User: The target is a putative acyltransferase, possibly one domain of it: MSKEIYIRQYLQEDFERLCQIHDPARQEELDLANLSEAFIPLSIAADREGLFDYQILVAEMERFVVGFVAFTDDELAWLYVDREYSRYGIGTALVNVVLKLIDTNDRLEAKKSRESDSFWL
The starting minibinder is: MKLSPEEIAERRKQLLERVESLVKSFSPEAYEKVKPVLEILVDFLYSEGVNYLSIKYQFRKYREALLLYLSDEQVDAIEELFYEAMEQ

Predicted complex (target, then binder):
Amino acid sequence: MSKEIYIRQYLQEDFERLCQIHDPARQEELDLANLSEAFIPLSIAADREGLFDYQILVAEMERFVVGFVAFTDDELAWLYVDREYSRYGIGTALVNVVLKLIDTNDRLEAKKSRESDSFWL
Amino acid sequence: MKLSPEEIAERRKQLLERVESLVKSFSPEAYEKVKPVLEILVDFLYSEGVNYLSIKYQFRKYREALLLYLSDEQVDAIEELFYEAMEQ
């Protein structure tokens, strides 16, 4: 069984799967923060917050979409991984591709107090 | 240079105390509601791989939820404490 993470651009047919990834994960993170009442499903948040004004990448494993990221040159707006796939480094893989697509001198590289070997971690 | 576990614990404690003091100055009731998310954010700051983009994203994830109890300006003030902590 391949364990490869394949990252590609979002396609319209992915949207329902993005909701299936987002909604349980978002609900859980708000529940843990004792903010359950703030939950809004992606089907509503996408219109309200302009999901499709962002660049969107999806991550696949075995041709199954398991994560996504929505971003601009200086912002991540959504980053979610299917909770059943949390141990494969999918979030890191998505962010690494975003960083390669964004100019290396943006705010993602603004942590000069930490050289390549960050000491705050 | 990596911080020792003891240095991380001290910095986390100091930031938690500053955040608690600030948020309680806005509203003790709001502090009780948002305390779990403030602890999540502080713990995130002292995890691996943190940078300005990742901190900004963490605040974006909780911003609408924080706005149930706090103003935009108050949330911005909290976020600034985190950027200050990163610079130390």
Where do they meet?

Model: Binder helix 3 lays L53, Y57 and R60 against the target strand E75 to L79, while binder K61 pairs with target E29. From helix 2, P36, V37 and I40 cover the target patch A33 to L35. All structures and binding effects here are computed rather than measured. Each variant is built on, and compared with, the best design so far, called the reference.

User: Would K2->L make the binder better?

Model: Probably not; predicted binding looks unchanged. Binder K2 sits in a loop without a steady target contact, and the leucine variant cannot be placed reliably. The starting design remains the reference.

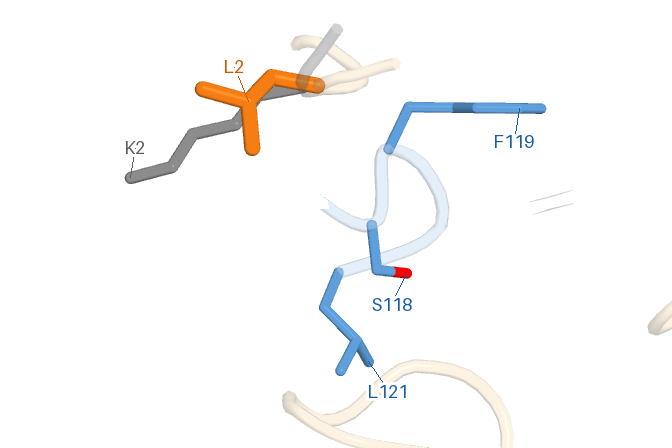
K2->L laid onto the earlier pose near target S118, F119 and L121, with the old side chain gray, the new one orange and target residues blue. Throughout, dashed lines are the polar contacts of just the one model drawn; some don't hold up in repeat predictions, and the text doesn't count them.

User: Does I40->V + L45->I + K61->R weaken or strengthen binding?

Model: It is predicted to weaken it. In the reference, binder I40 rests on target A33, and binder L45 has no lasting contact. Binder K61 forms a salt bridge with target E29 and a backbone hydrogen bond to target R26. The variant's pose is uncertain, so no single mutation can be blamed.

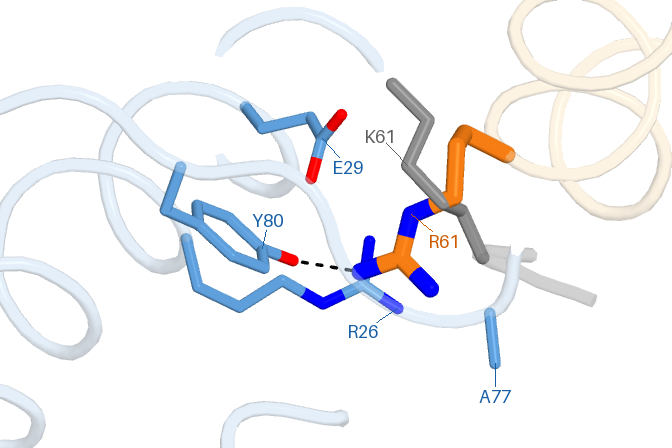
K61->R near target R26 and E29.

User: Does V37->A strengthen binding to the target?

Model: Yes, predicted binding is far stronger, and this becomes the reference. Valine in helix 2 packs against target A33 and L35, whereas alanine only grazes them. The binder shifts, and its K33 gains a salt bridge with target E37 and a backbone hydrogen bond to target N34. The smaller side chain probably lets the helix settle into a better position.

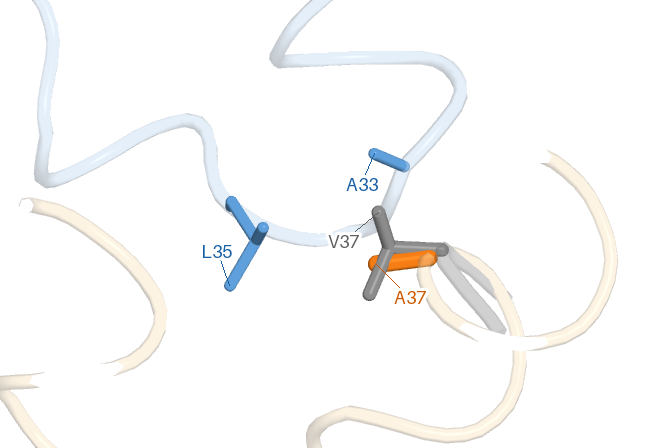
V37->A beside target A33 and L35.

User: How does binding shift, if at all, with Y57->W?

Model: It hardly shifts in the prediction, so Y57 stays. This helix 3 tyrosine lies along target L76 to L79 and hydrogen-bonds to the L79 backbone. In an altered pose, tryptophan loses that bond but keeps target L76 and L79 and reaches W120. The new packing may offset the loss.

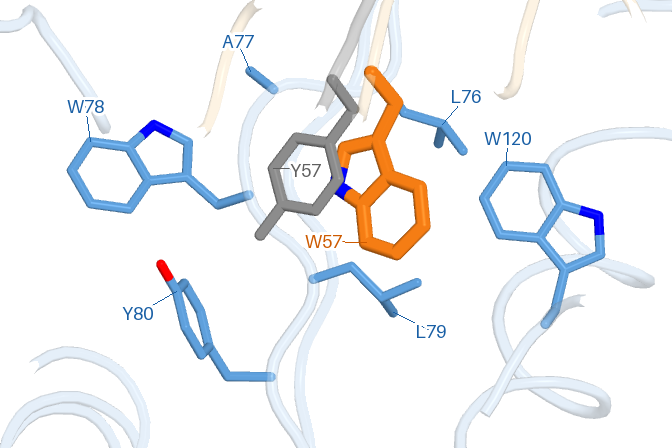
Y57->W with target L76 to Y80 and W120.

User: Tell me what K56->P + Y57->T + Y69->F does to affinity.

Model: It lowers predicted affinity sharply, and no dependable pose emerges. In the reference, binder K56 brushes target D74, binder Y57 grips the strand, and binder Y69 packs against target L35 and hydrogen-bonds to target E37. Proline can disrupt helix 3, threonine lacks tyrosine's reach, and phenylalanine lacks its hydroxyl. Any of these could contribute.

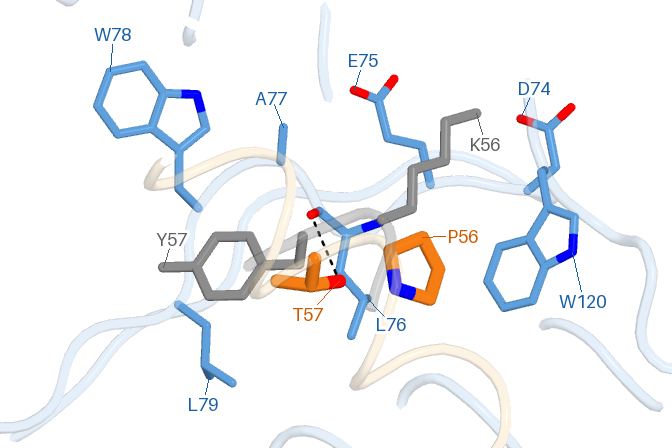
Y57->T and K56->P near target D74 to L79.

User: Does Y57->M give better affinity than the reference has?

Model: No, predicted affinity is poorer. Methionine still touches target L76 and L79, but loses A77, W78 and the backbone hydrogen bond. Unlike tryptophan, it finds no new partner, which may explain why it fares worse.

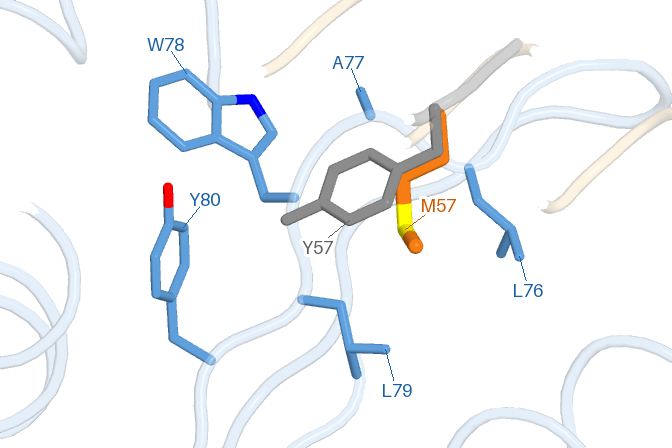
Y57->M against target L76 to Y80.

User: Would K33->E + L53->I + K61->R make the binder better?

Model: Probably not; predicted binding looks far worse. Reversing the charge at binder position 33 removes the links to target E37 and N34. Binder residue 53 trades target D74 and E75 for L76 and L108, while arginine at 61 keeps lysine's contacts. The pose also moves, bringing binder E64 near the likewise negative target E49. Poorer charge matching is a plausible cause, though it is not isolated.

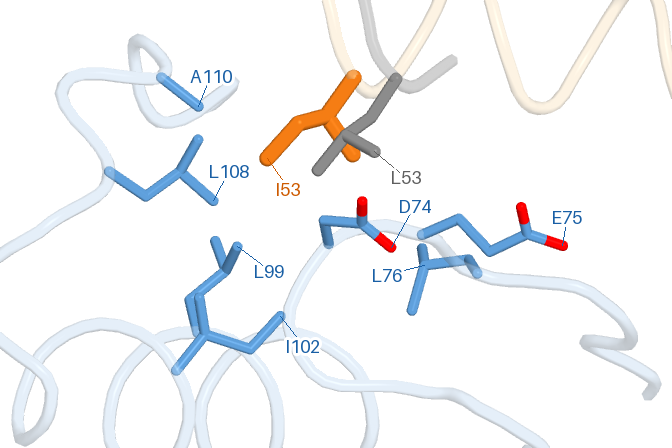
L53->I among target D74, E75, L76 and L108.

User: Does P36->H + K61->Y + Y62->L weaken or strengthen binding?

Model: It weakens modelled binding greatly. In the reference, binder P36 and Y62 both lean on target A33, with the proline also touching target N34. Tyrosine at 61 cannot reproduce lysine's salt bridge to target E29, and the other mutations may spoil the fit around A33. Without a trustworthy pose, this remains inference.

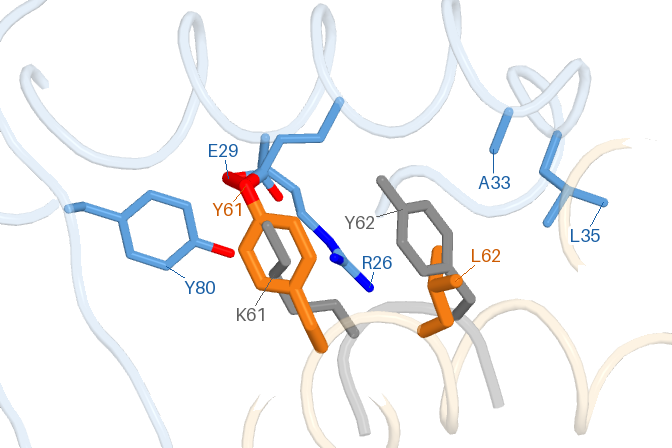
K61->Y and Y62->L near target R26, E29 and A33.

User: Does L53->F strengthen binding?

Model: Yes, it is predicted to, and F53 joins A37 in the reference. Leucine touches target D74 and E75; phenylalanine keeps both and extends to L76, L99 and I102. Binder K56 also gains packing against target E75. The larger ring appears to fill a hydrophobic pocket that leucine leaves partly empty.

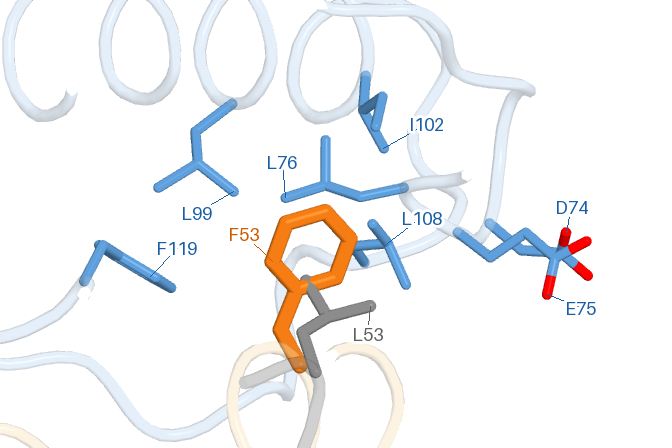
L53->F among target E75, L76, L99 and I102.

User: How does binding shift, if at all, with P36->T?

Model: No real shift is predicted, so the reference stands. Threonine covers target A33 and N34 as proline does. Binder K33 loses its hydrogen bond to the target N34 backbone, apparently at little net cost.

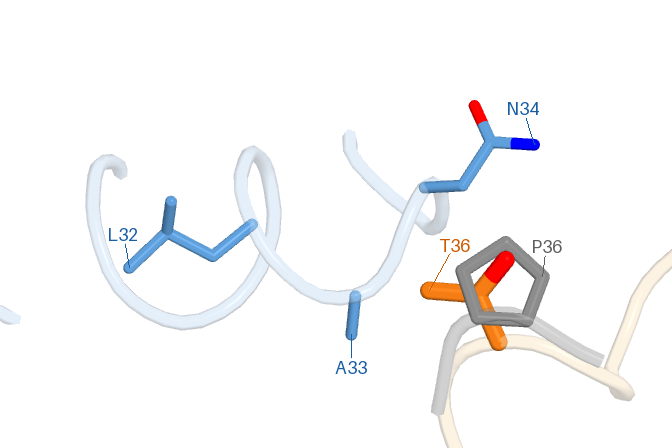
P36->T beside target L32, A33 and N34.

User: Tell me what I40->W + K61->H + A65->L does to affinity.

Model: It lowers computed affinity steeply. In the reference, binder I40 meets target L32 and A33, and binder A65 meets target L35. Larger side chains may crowd this patch, while a mostly uncharged histidine is a poor substitute for lysine opposite target E29. The variant's placement is too uncertain to confirm either idea.

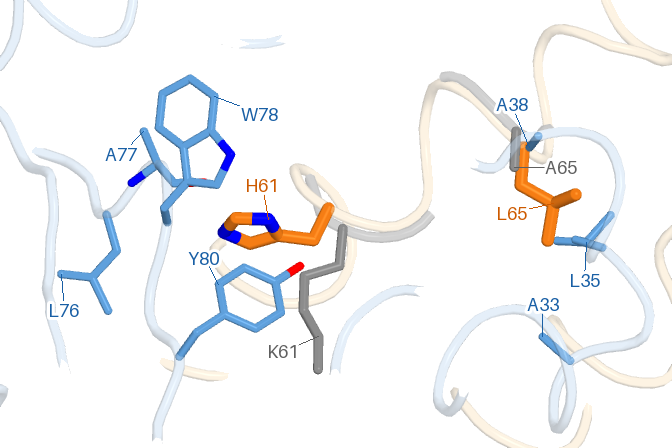
K61->H and A65->L laid onto the earlier pose near target A33, L35, A38 and W78.

User: Does K61->E give better affinity than the reference has?

Model: No, predicted affinity is far poorer. Glutamate keeps the backbone hydrogen bond to target R26, and even adds a salt bridge with it and a hydrogen bond to target Y80. However, it puts a negative charge beside target E29, lysine's former partner, and binder K33 loses its bond to target N34. Turning attraction into repulsion probably outweighs the new contacts.

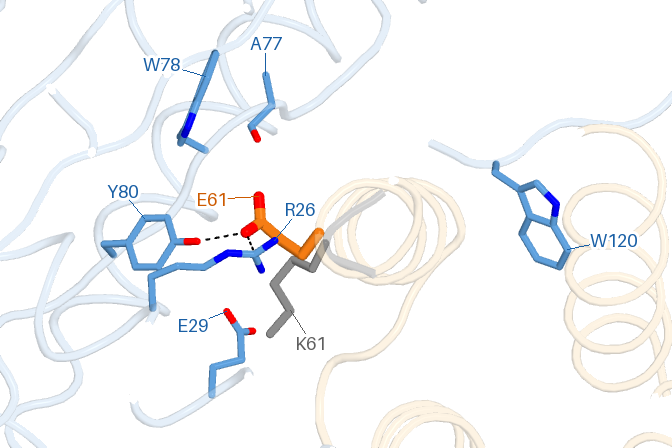
K61->E near target R26, E29 and Y80.

User: Would Y57->N make the binder better?

Model: Probably not; it looks far worse in the prediction. Asparagine touches only target L76, bonding to its backbone, where tyrosine spans L76 to L79. The pose changes, and binder K56 and K61 lose packing against target E75 and E29, respectively. A short polar side chain seems unable to replace a broad ring.

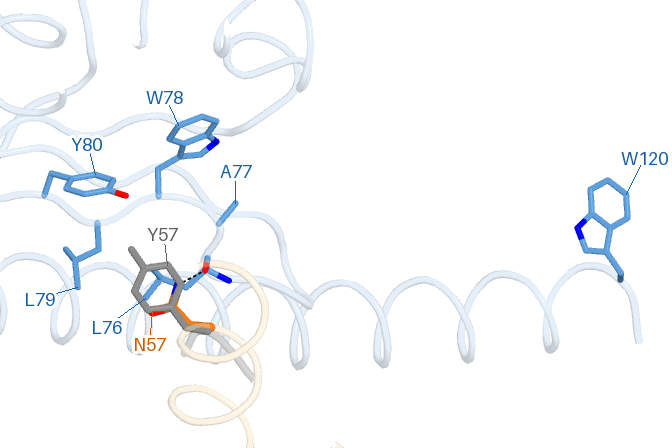
Y57->N alongside target L76 to Y80.

User: Does F53->N weaken or strengthen binding?

Model: It is expected to weaken it. Asparagine gives up target D74, E75, L76, L99 and I102, touching F119 instead, and binder K56 slips off target E75. This supports the idea that the pocket favors a large nonpolar group.

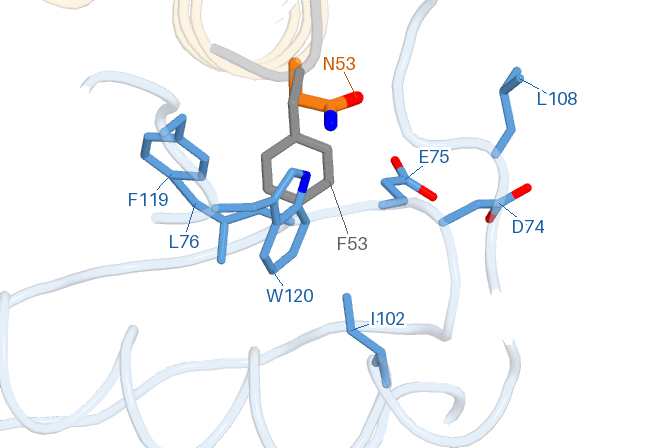
F53->N near target L76, I102 and F119.

User: Does I40->T + E48->F + Y62->L strengthen binding?

Model: No, predicted binding gets much weaker. Binder I40 and Y62 both cover target A33 in the reference, while binder loop residue E48 has no stable contact. Less nonpolar cover over A33 could be responsible, but the pose is unresolved and the mutations' effects cannot be separated.

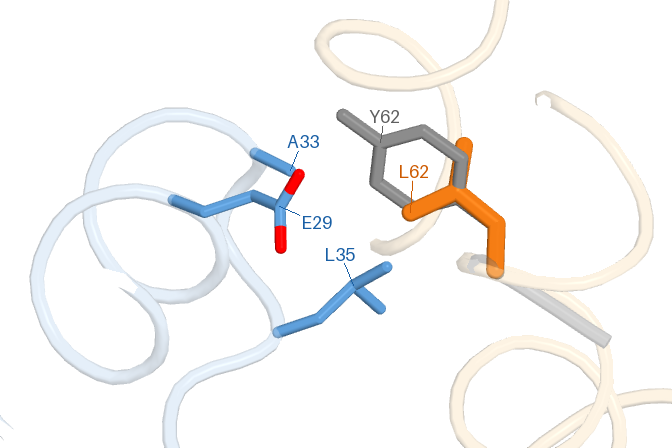
Y62->L near target E29, A33 and L35.

User: How does binding shift, if at all, with P36->T + I55->L + L66->F?

Model: It shifts upward in the prediction, and all three enter the reference. Binder T36 keeps proline's contacts with target A33 and N34. In helix 3, position 55 has no steady target contact before or after, and F66 newly skims target L35.

The main gains lie elsewhere: binder F44 and V50 meet target F119, and binder S54 meets target W120. In exchange, hydrogen bonds to the target N34 and D74 backbones disappear, as does binder Y69's packing against target L35. Since P36->T alone is neutral, the other mutations may adjust how the helices sit, but neither is tested separately.

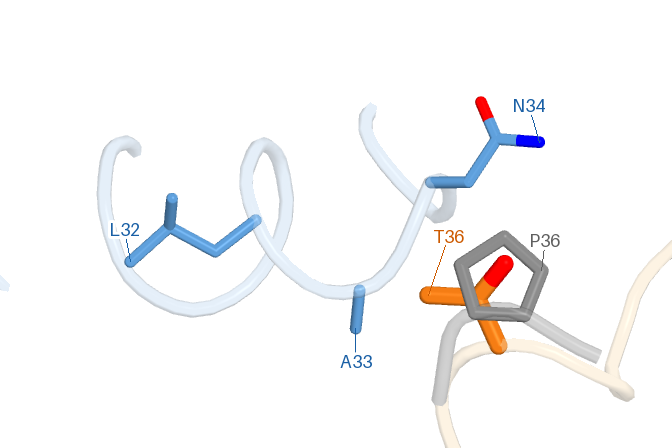
P36->T with target L32, A33 and N34.

User: Tell me what S54->V does to affinity.

Model: It lowers predicted affinity. Binder S54 in helix 3 nestles against target F119 and W120, while valine holds no steady contact. Binder F44 and V50 also lose target F119, and binder T36 loses target N34, although binder F53 gains target V98. The branched side chain may be too bulky for this spot, despite being more hydrophobic.

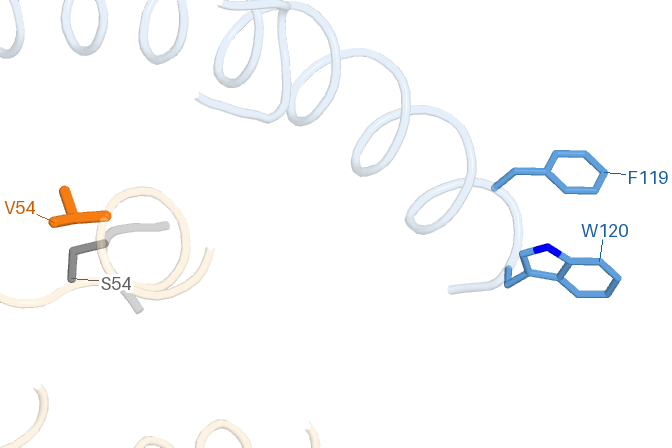
S54->V beside target F119 and W120.

User: Which design is best overall?

Model: The one carrying P36->T + V37->A + L53->F + I55->L + L66->F, which is predicted to bind far better than the start and has a confidently modelled interface.
Its sequence is: MKLSPEEIAERRKQLLERVESLVKSFSPEAYEKVKTALEILVDFLYSEGVNYFSLKYQFRKYREAFLLYLSDEQVDAIEELFYEAMEQ

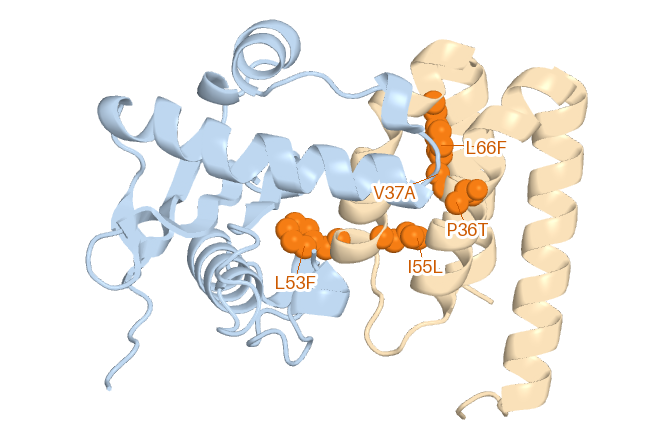
The whole final complex, with the target pale blue, the binder pale orange and side chains that differ from the start as orange spheres.

User: What does this target want from a binder?

Model: The predictions favor two aromatic anchors on helix 3. Phenylalanine at 53 fills the pocket lined by target L76, L99, I102 and L108. Tyrosine at 57 covers the target strand and bonds to its backbone, with tryptophan doing about as well overall. Around them, the best design keeps positive side chains at binder 61 and 33, facing target E29 and E37, and binder R60 bonded to target Y54 and the A77 backbone.

Small residues are favored where the fit seems close: alanine at 37 by target A33 and L35, and serine at 54 against target F119 and W120. Binder position 36 accepts proline or threonine. The predictions argue against a negative charge at 61, asparagine at 53, a nonaromatic residue at 57, and valine at 37 or 54. Replacing binder I40 or Y62, or putting proline at 56, also looks risky, though that evidence comes only from combined mutations.